The target is a helix-turn-helix domain-containing protein from the Patescibacteria group, and the binder is a nanobody.

Target sequence: MSLGDDWPDLLTVKEVAKILRVAPLTVKRWGKRGKLPAIRINSRGDRRYKKEAVLWLLGAQPTEAGQTSNQ

Starting nanobody sequence: QVQLVESGGGLVQVGGSLRLSCVVSGSVSEMVVIGWYRQAPGKRREMVADILRSETAIYAGSVKGRFTISRDNAKKTSYLQMNNVKPEDTGVYYCRLLSDDIYWGQGTQVTVSS

Folding the sequences together gives this model.
Amino acid sequence: MSLGDDWPDLLTVKEVAKILRVAPLTVKRWGKRGKLPAIRINSRGDRRYKKEAVLWLLGAQPTEAGQTSNQ
Amino acid sequence: QVQLVESGGGLVQVGGSLRLSCVVSGSVSEMVVIGWYRQAPGKRREMVADILRSETAIYAGSVKGRFTISRDNAKKTSYLQMNNVKPEDTGVYYCRLLSDDIYWGQGTQVTVSS
């Protein structure tokens, strides 16, 4: 079983916060600092995060088998 | 101000073992993920292992079964136990912390010799 296999393709702030055991504000701060890009899905500014982006934040690259990681 | 200091690097024979330590100091709000990356000469920096707050560990395929990552939250420290080392494990090993931001250590050299 690989990390993220049971995650939705797009995660809410609350879902990311739960997975990483952090406050939702911390997740939003990562977005503001360019570490976790957020997708805004409506005029209210609700955020979604691609599963791939969360995995990259954790250092888990989808194609990593001795390949270079993004830096 | 957050500082990460790696230690335990050095010369190790092929098939041998080495233990790296990374101590986090300063005003750290939380250690969400702490891990180890390495860079060999002429190559890009690559993930070796990460460990989440839950203690779920993630390993690069090239080190799975040989390396073990752990964390001691009370000491703000991560350890990388490197067993059965191979020449391709040679490189500078960097500690990486995901907290309120991403922080990097200065690196420690690991050299695997025959």

The site combines hydrophobic target residues, including L3, V22, W30 and L57, with the basic R21, R33 and K35. Both chains are numbered sequentially, with no antibody numbering scheme. All the structures here are computed, and the outcomes are predictions drawn from them, not measurements. Every mutation is in the binder, and each variant is compared with the parent sequence, the best design up to that point.

Q: If we introduce S to E at position 54, R to I at position 96 and I to Q at position 102, should we expect the binder to improve?

A: No, expect a large decline, with no reliable model of the complex. In the parent, R96 in CDR3 hydrogen-bonds to the backbone of target L57, I102 rests against target K35, and S54 grazes target R21. An isoleucine side chain cannot make R96's bond, a plausible cost, though the three mutations are not tested separately.

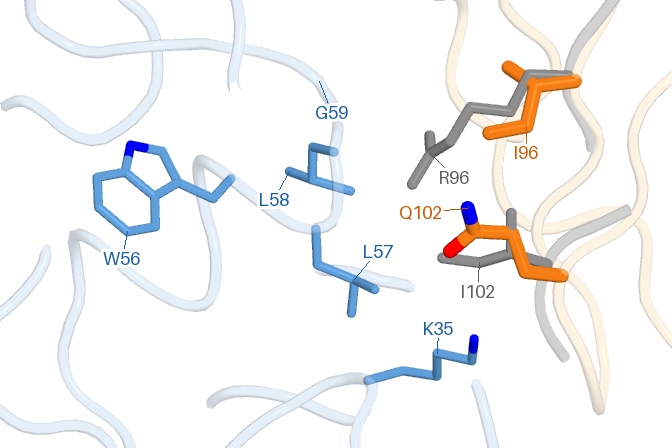
R to I at 96 and I to Q at 102, overlaid on the parent's pose near target K35 and L57, with old side chains gray, new ones orange and target residues blue. Each close-up shows one of several predicted models, with close polar atoms joined by dashes; some don't hold up in repeat predictions, and the text doesn't count them.

Q: Is the variant with R to K at position 53, E to L at position 55 and Y to T at position 59 a tighter or looser binder?

A: Tighter, by prediction, and it becomes the parent sequence. All three positions are in CDR2. K53 lies against target R21 and hydrogen-bonds to its backbone, just as R53 does, while positions 55 and 59 make no lasting contact before or after. The contacts do not explain the gain.

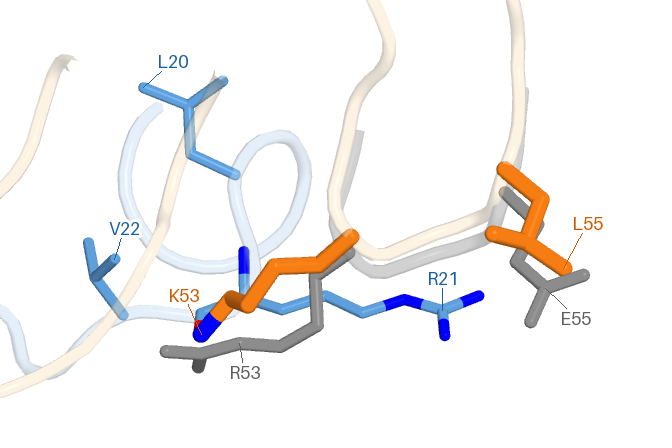
R to K at 53 and E to L at 55, with target L20, R21 and V22.

Q: What happens to binding with K to R at position 53 alone?

A: It likely goes down, so K53 stays. The binder repositions but keeps the same contacts with target R21. This isolates lysine as preferable in this background, perhaps because its smaller charged group fits more easily beside the target's arginine.

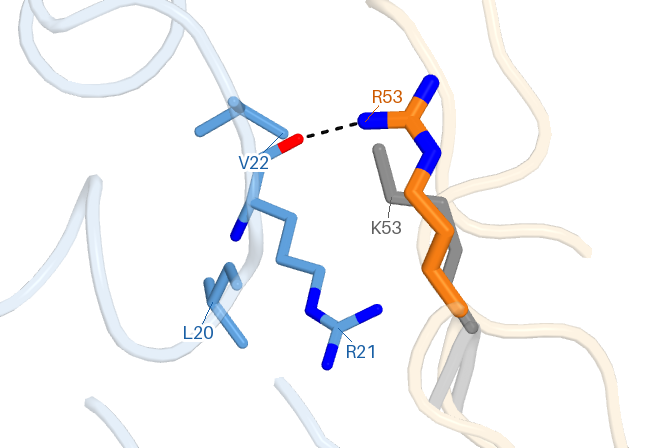
K to R at 53, with target L20, R21 and V22.

Q: Is binding lower or higher after D to I at position 50?

A: Predicted binding is much higher, and this becomes the parent sequence. D50 in CDR2 only brushes target L58 and G59, whereas I50 nestles against L58 and A60. The binder resettles: its Y37 and R96 gain hydrogen bonds to the backbones of target G59 and L58, respectively, while its I58 loses contact with A60. A nonpolar side chain probably suits this patch better than a carboxylate, which is costly to take out of water.

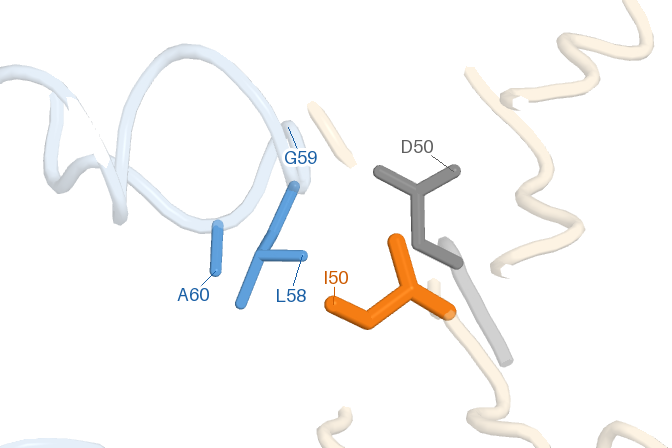
D to I at 50, with target L58, G59 and A60.

Q: Should we expect improvement from V to S at position 32 with K to D at position 53?

A: No, expect a large decline. V32 in CDR1 sits against target V22 and W30; S32 instead contacts L20 and hydrogen-bonds to its backbone. D53 trades the backbone bond to target R21 for a salt bridge. Binder E30 and I102 pick up contacts, but D100 and D101 lose their salt bridges to target R33 and K35, and D100 loses its backbone hydrogen bond too. The new contacts apparently cannot repay those losses.

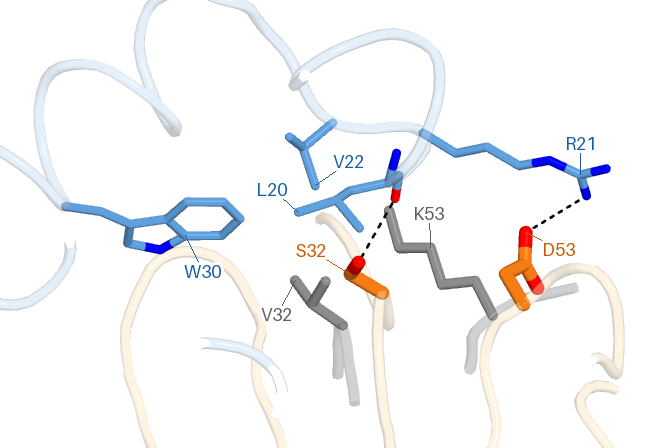
V to S at 32 and K to D at 53, with target L20, R21, V22 and W30.

Q: Does L to Y at position 98 with D to E at position 101 give a tighter or looser binder?

A: Much looser, by prediction, with no trustworthy placement on the target. The parent's L98 fits against target W30 and L57, and its D101 pairs with target K35. Tyrosine may be too bulky, or the longer glutamate may misplace the charge; we cannot tell which.

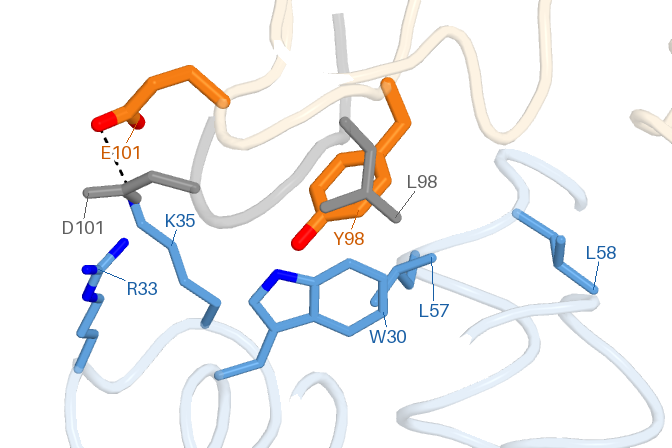
L to Y at 98 and D to E at 101, with target W30, R33, K35, L57 and L58.

Q: What happens to binding with S to T at position 54?

A: It likely stays put, and the parent keeps S54. Threonine's extra methyl group turns a glancing contact with target R21 into a fuller one, but more contact need not mean a better design.

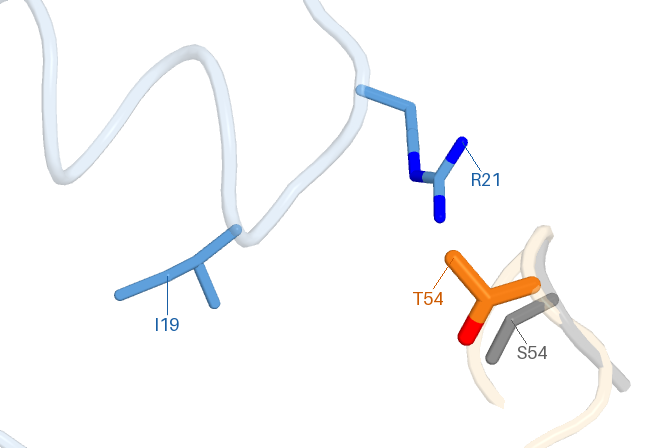
S to T at 54, with target I19 and R21.

Q: Is binding lower or higher after V to Y at position 33, L to I at position 98 and D to E at position 100?

A: Much lower in the prediction, which finds no dependable complex. In the parent, V33 skims target L58, L98 meets W30 and L57, and D100 holds R33 through a salt bridge and a backbone hydrogen bond. A large ring, a shifted branch or a longer acid could each disturb that fit.

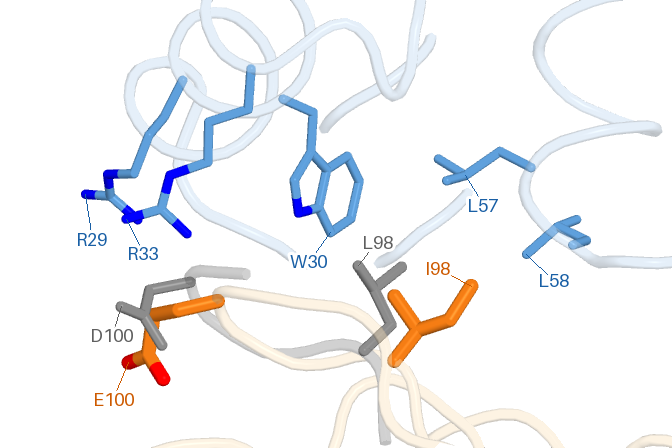
L to I at 98 and D to E at 100, with target R29, W30, R33, L57 and L58.

Q: If we introduce E to N at position 30 and S to P at position 99, should the binder improve?

A: No, expect a steep decline, and the binder's position is left uncertain. The parent's E30 lightly touches target R21, V22 and T26, while the backbone of S99 hydrogen-bonds to target W30. Proline restricts backbone shape and could distort CDR3, though losing a negative charge near R21 may also matter.

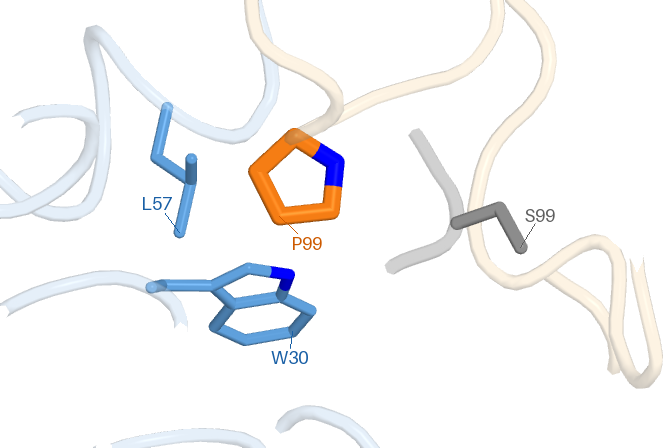
S to P at 99, overlaid on the parent's pose, with target W30 and L57.

Q: Is the variant with V to S at position 32, L to M at position 98 and D to N at position 100 tighter or looser?

A: It is predicted to be far looser, without a credible bound arrangement. Both V32 and L98 contact target W30 in the parent; serine offers less nonpolar surface, and methionine is more flexible than leucine. Asparagine also lacks the charge that pairs D100 with target R33. Any of these could contribute.

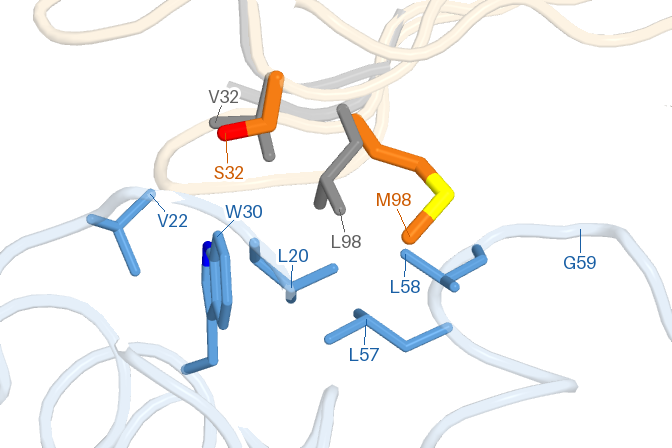
L to M at 98 and V to S at 32, overlaid on the parent's pose, with target V22, W30, L57 and L58.

Q: What happens to binding with V to I at position 33?

A: It likely goes down sharply. I33 presses on target L58, which V33 only skims, but the binder moves and its I50 loses contact with that same leucine. Binder I102 gains a contact with target L57. One added carbon seems enough to crowd out a more useful interaction.

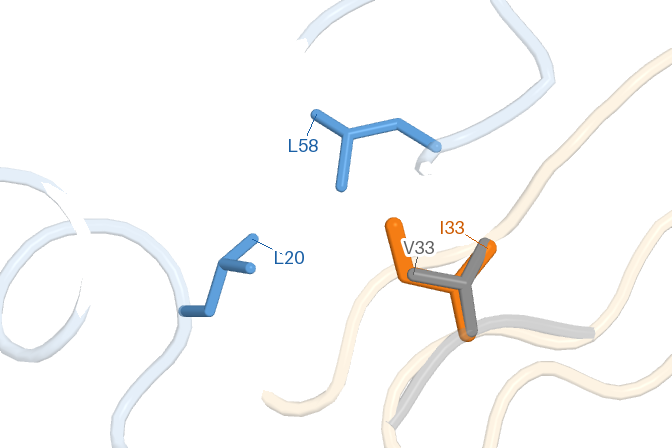
V to I at 33, with target L20 and L58.

Q: Is binding lower or higher after V to I at position 32, I to D at position 50 and K to R at position 53?

A: Far lower, as modelled, and no convincing complex emerges. The variant enlarges the side chain facing target V22 and W30, returns a charge to the L58 and A60 patch, and restores arginine beside R21. The last two undo favorable mutations, so we learn little about I32 itself.

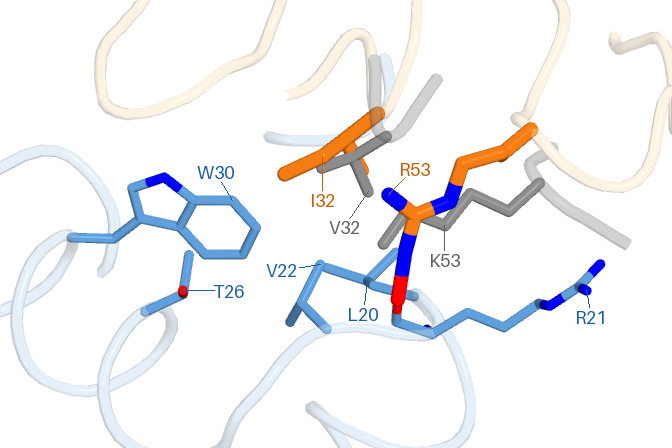
V to I at 32 and K to R at 53, with target L20, R21, V22, T26 and W30.

Q: Should we expect improvement from S to T at position 29 with I to V at position 58?

A: Yes, improvement is expected, and this becomes the parent sequence. Position 29 in CDR1 has no lasting target contact with either residue. V58 in CDR2 keeps isoleucine's contact with target L3 using a smaller side chain. The contacts offer no clear reason for the gain, and neither mutation can be credited alone.

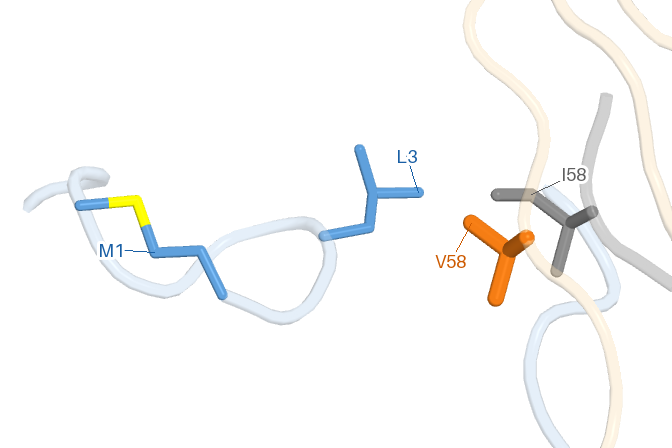
I to V at 58, with target M1 and L3.

Q: Do S to G at position 54, V to I at position 58 and L to I at position 98 make a tighter or looser binder?

A: A much looser one is predicted. G54 loses the light touch on target R21, and I58 still meets L3. I98 adds target L58 to its contacts with W30 and L57, and binder I102 reaches L57. However, the binder shifts, and its Y37 loses the hydrogen bond to target G59. Branching closer to the backbone at 98 may upset the seating, although it is not isolated here.

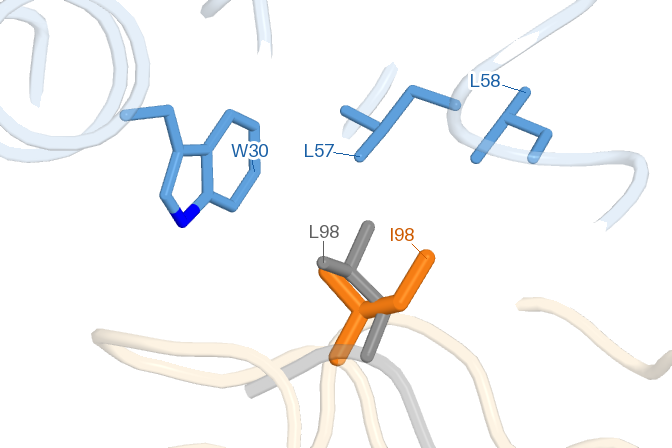
L to I at 98, with target W30, L57 and L58.

Q: What happens to binding with L to M at position 52 and S to V at position 99?

A: It likely goes down. M52 in CDR2 reaches target L3 and I19, where leucine only grazes L3. V99 retains the hydrogen bond to target W30, which uses the binder's backbone. The binder also moves, but these contacts do not account for the decline.

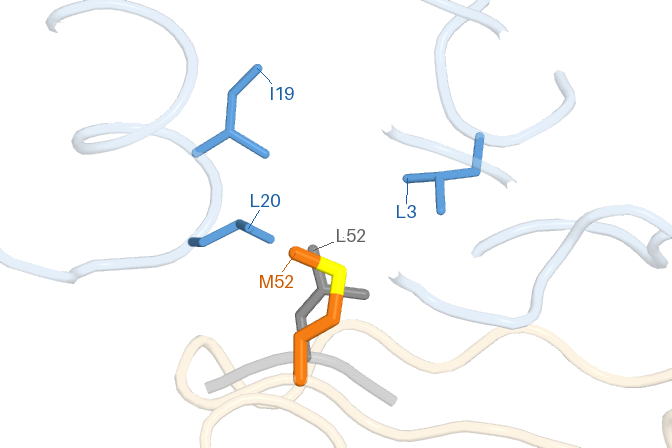
L to M at 52, with target L3, I19 and L20.

Q: Is binding lower or higher after S to G at position 54, S to R at position 99 and Y to W at position 103?

A: Predicted binding is much lower. G54 still brushes target R21, R99 keeps the backbone bond to W30, and position 103 has no stable contact either way, although the binder sits differently. The contacts leave the loss unexplained; one possibility is that added positive charge suits this basic surface poorly.

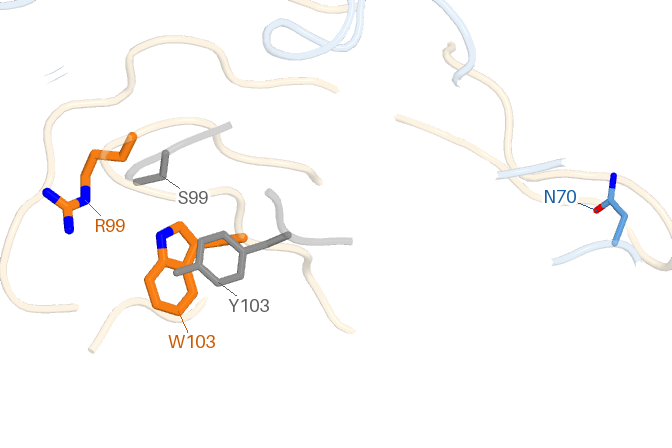
S to R at 99 and Y to W at 103, with target N70.

Q: If we introduce I to D at position 50 alone, should we expect the binder to improve?

A: No, expect a large decline. Close packing against target L58 and A60 gives way to faint contacts with L58, G59 and A60. Binder M47 gains a contact with G59, but Y37 loses its packing there, and R96 loses its bond to the L58 backbone. Tested alone in both directions, position 50 favors the nonpolar residue.

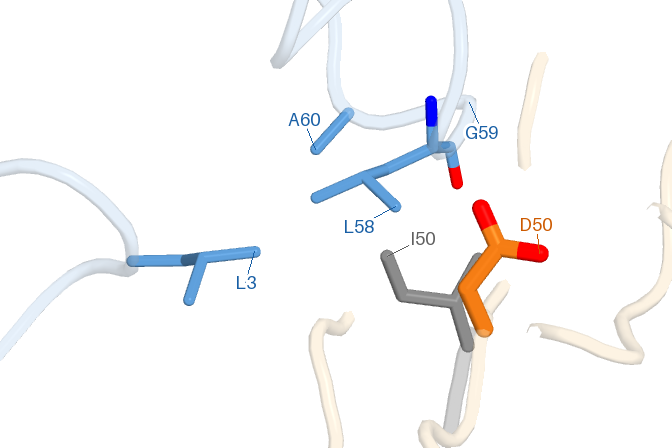
I to D at 50, with target L3, L58, G59 and A60.

The best design overall carries T29, I50, K53, L55, V58 and T59. It is predicted to bind far better than the starting nanobody, with a confidently modelled interface.

Final sequence: QVQLVESGGGLVQVGGSLRLSCVVSGSVTEMVVIGWYRQAPGKRREMVAIILKSLTAVTAGSVKGRFTISRDNAKKTSYLQMNNVKPEDTGVYYCRLLSDDIYWGQGTQVTVSS

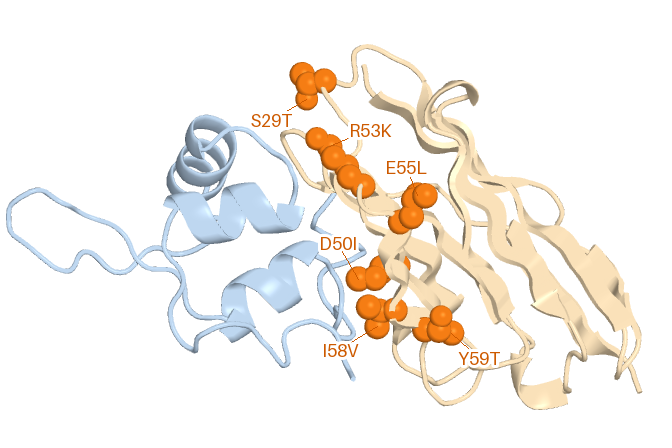
The final complex, with the target pale blue, the binder pale orange and side chains that differ from the start as orange spheres.

What does this target want from a binder? Most clearly, the predictions favor a hydrophobic side chain, isoleucine, at position 50 against target L58 and A60, with the smaller valine at 33 leaving it room. Around them, binder Y37 and R96 hydrogen-bond to the target backbone from L57 to G59, M47 touches A60, and R44 pairs with E64. Beside target R21, lysine at 53 is preferred to arginine.

The favored design also keeps V32 and L98 against target W30, V58 against L3, the S99 backbone bonded to W30, and aspartates at 100 and 101 paired with R33 and K35. Support for these is less direct, since they change only alongside other mutations. The predictions argue against aspartate at 50, extra bulk at 33, and new contacts that come at the expense of the existing salt bridges and backbone hydrogen bonds.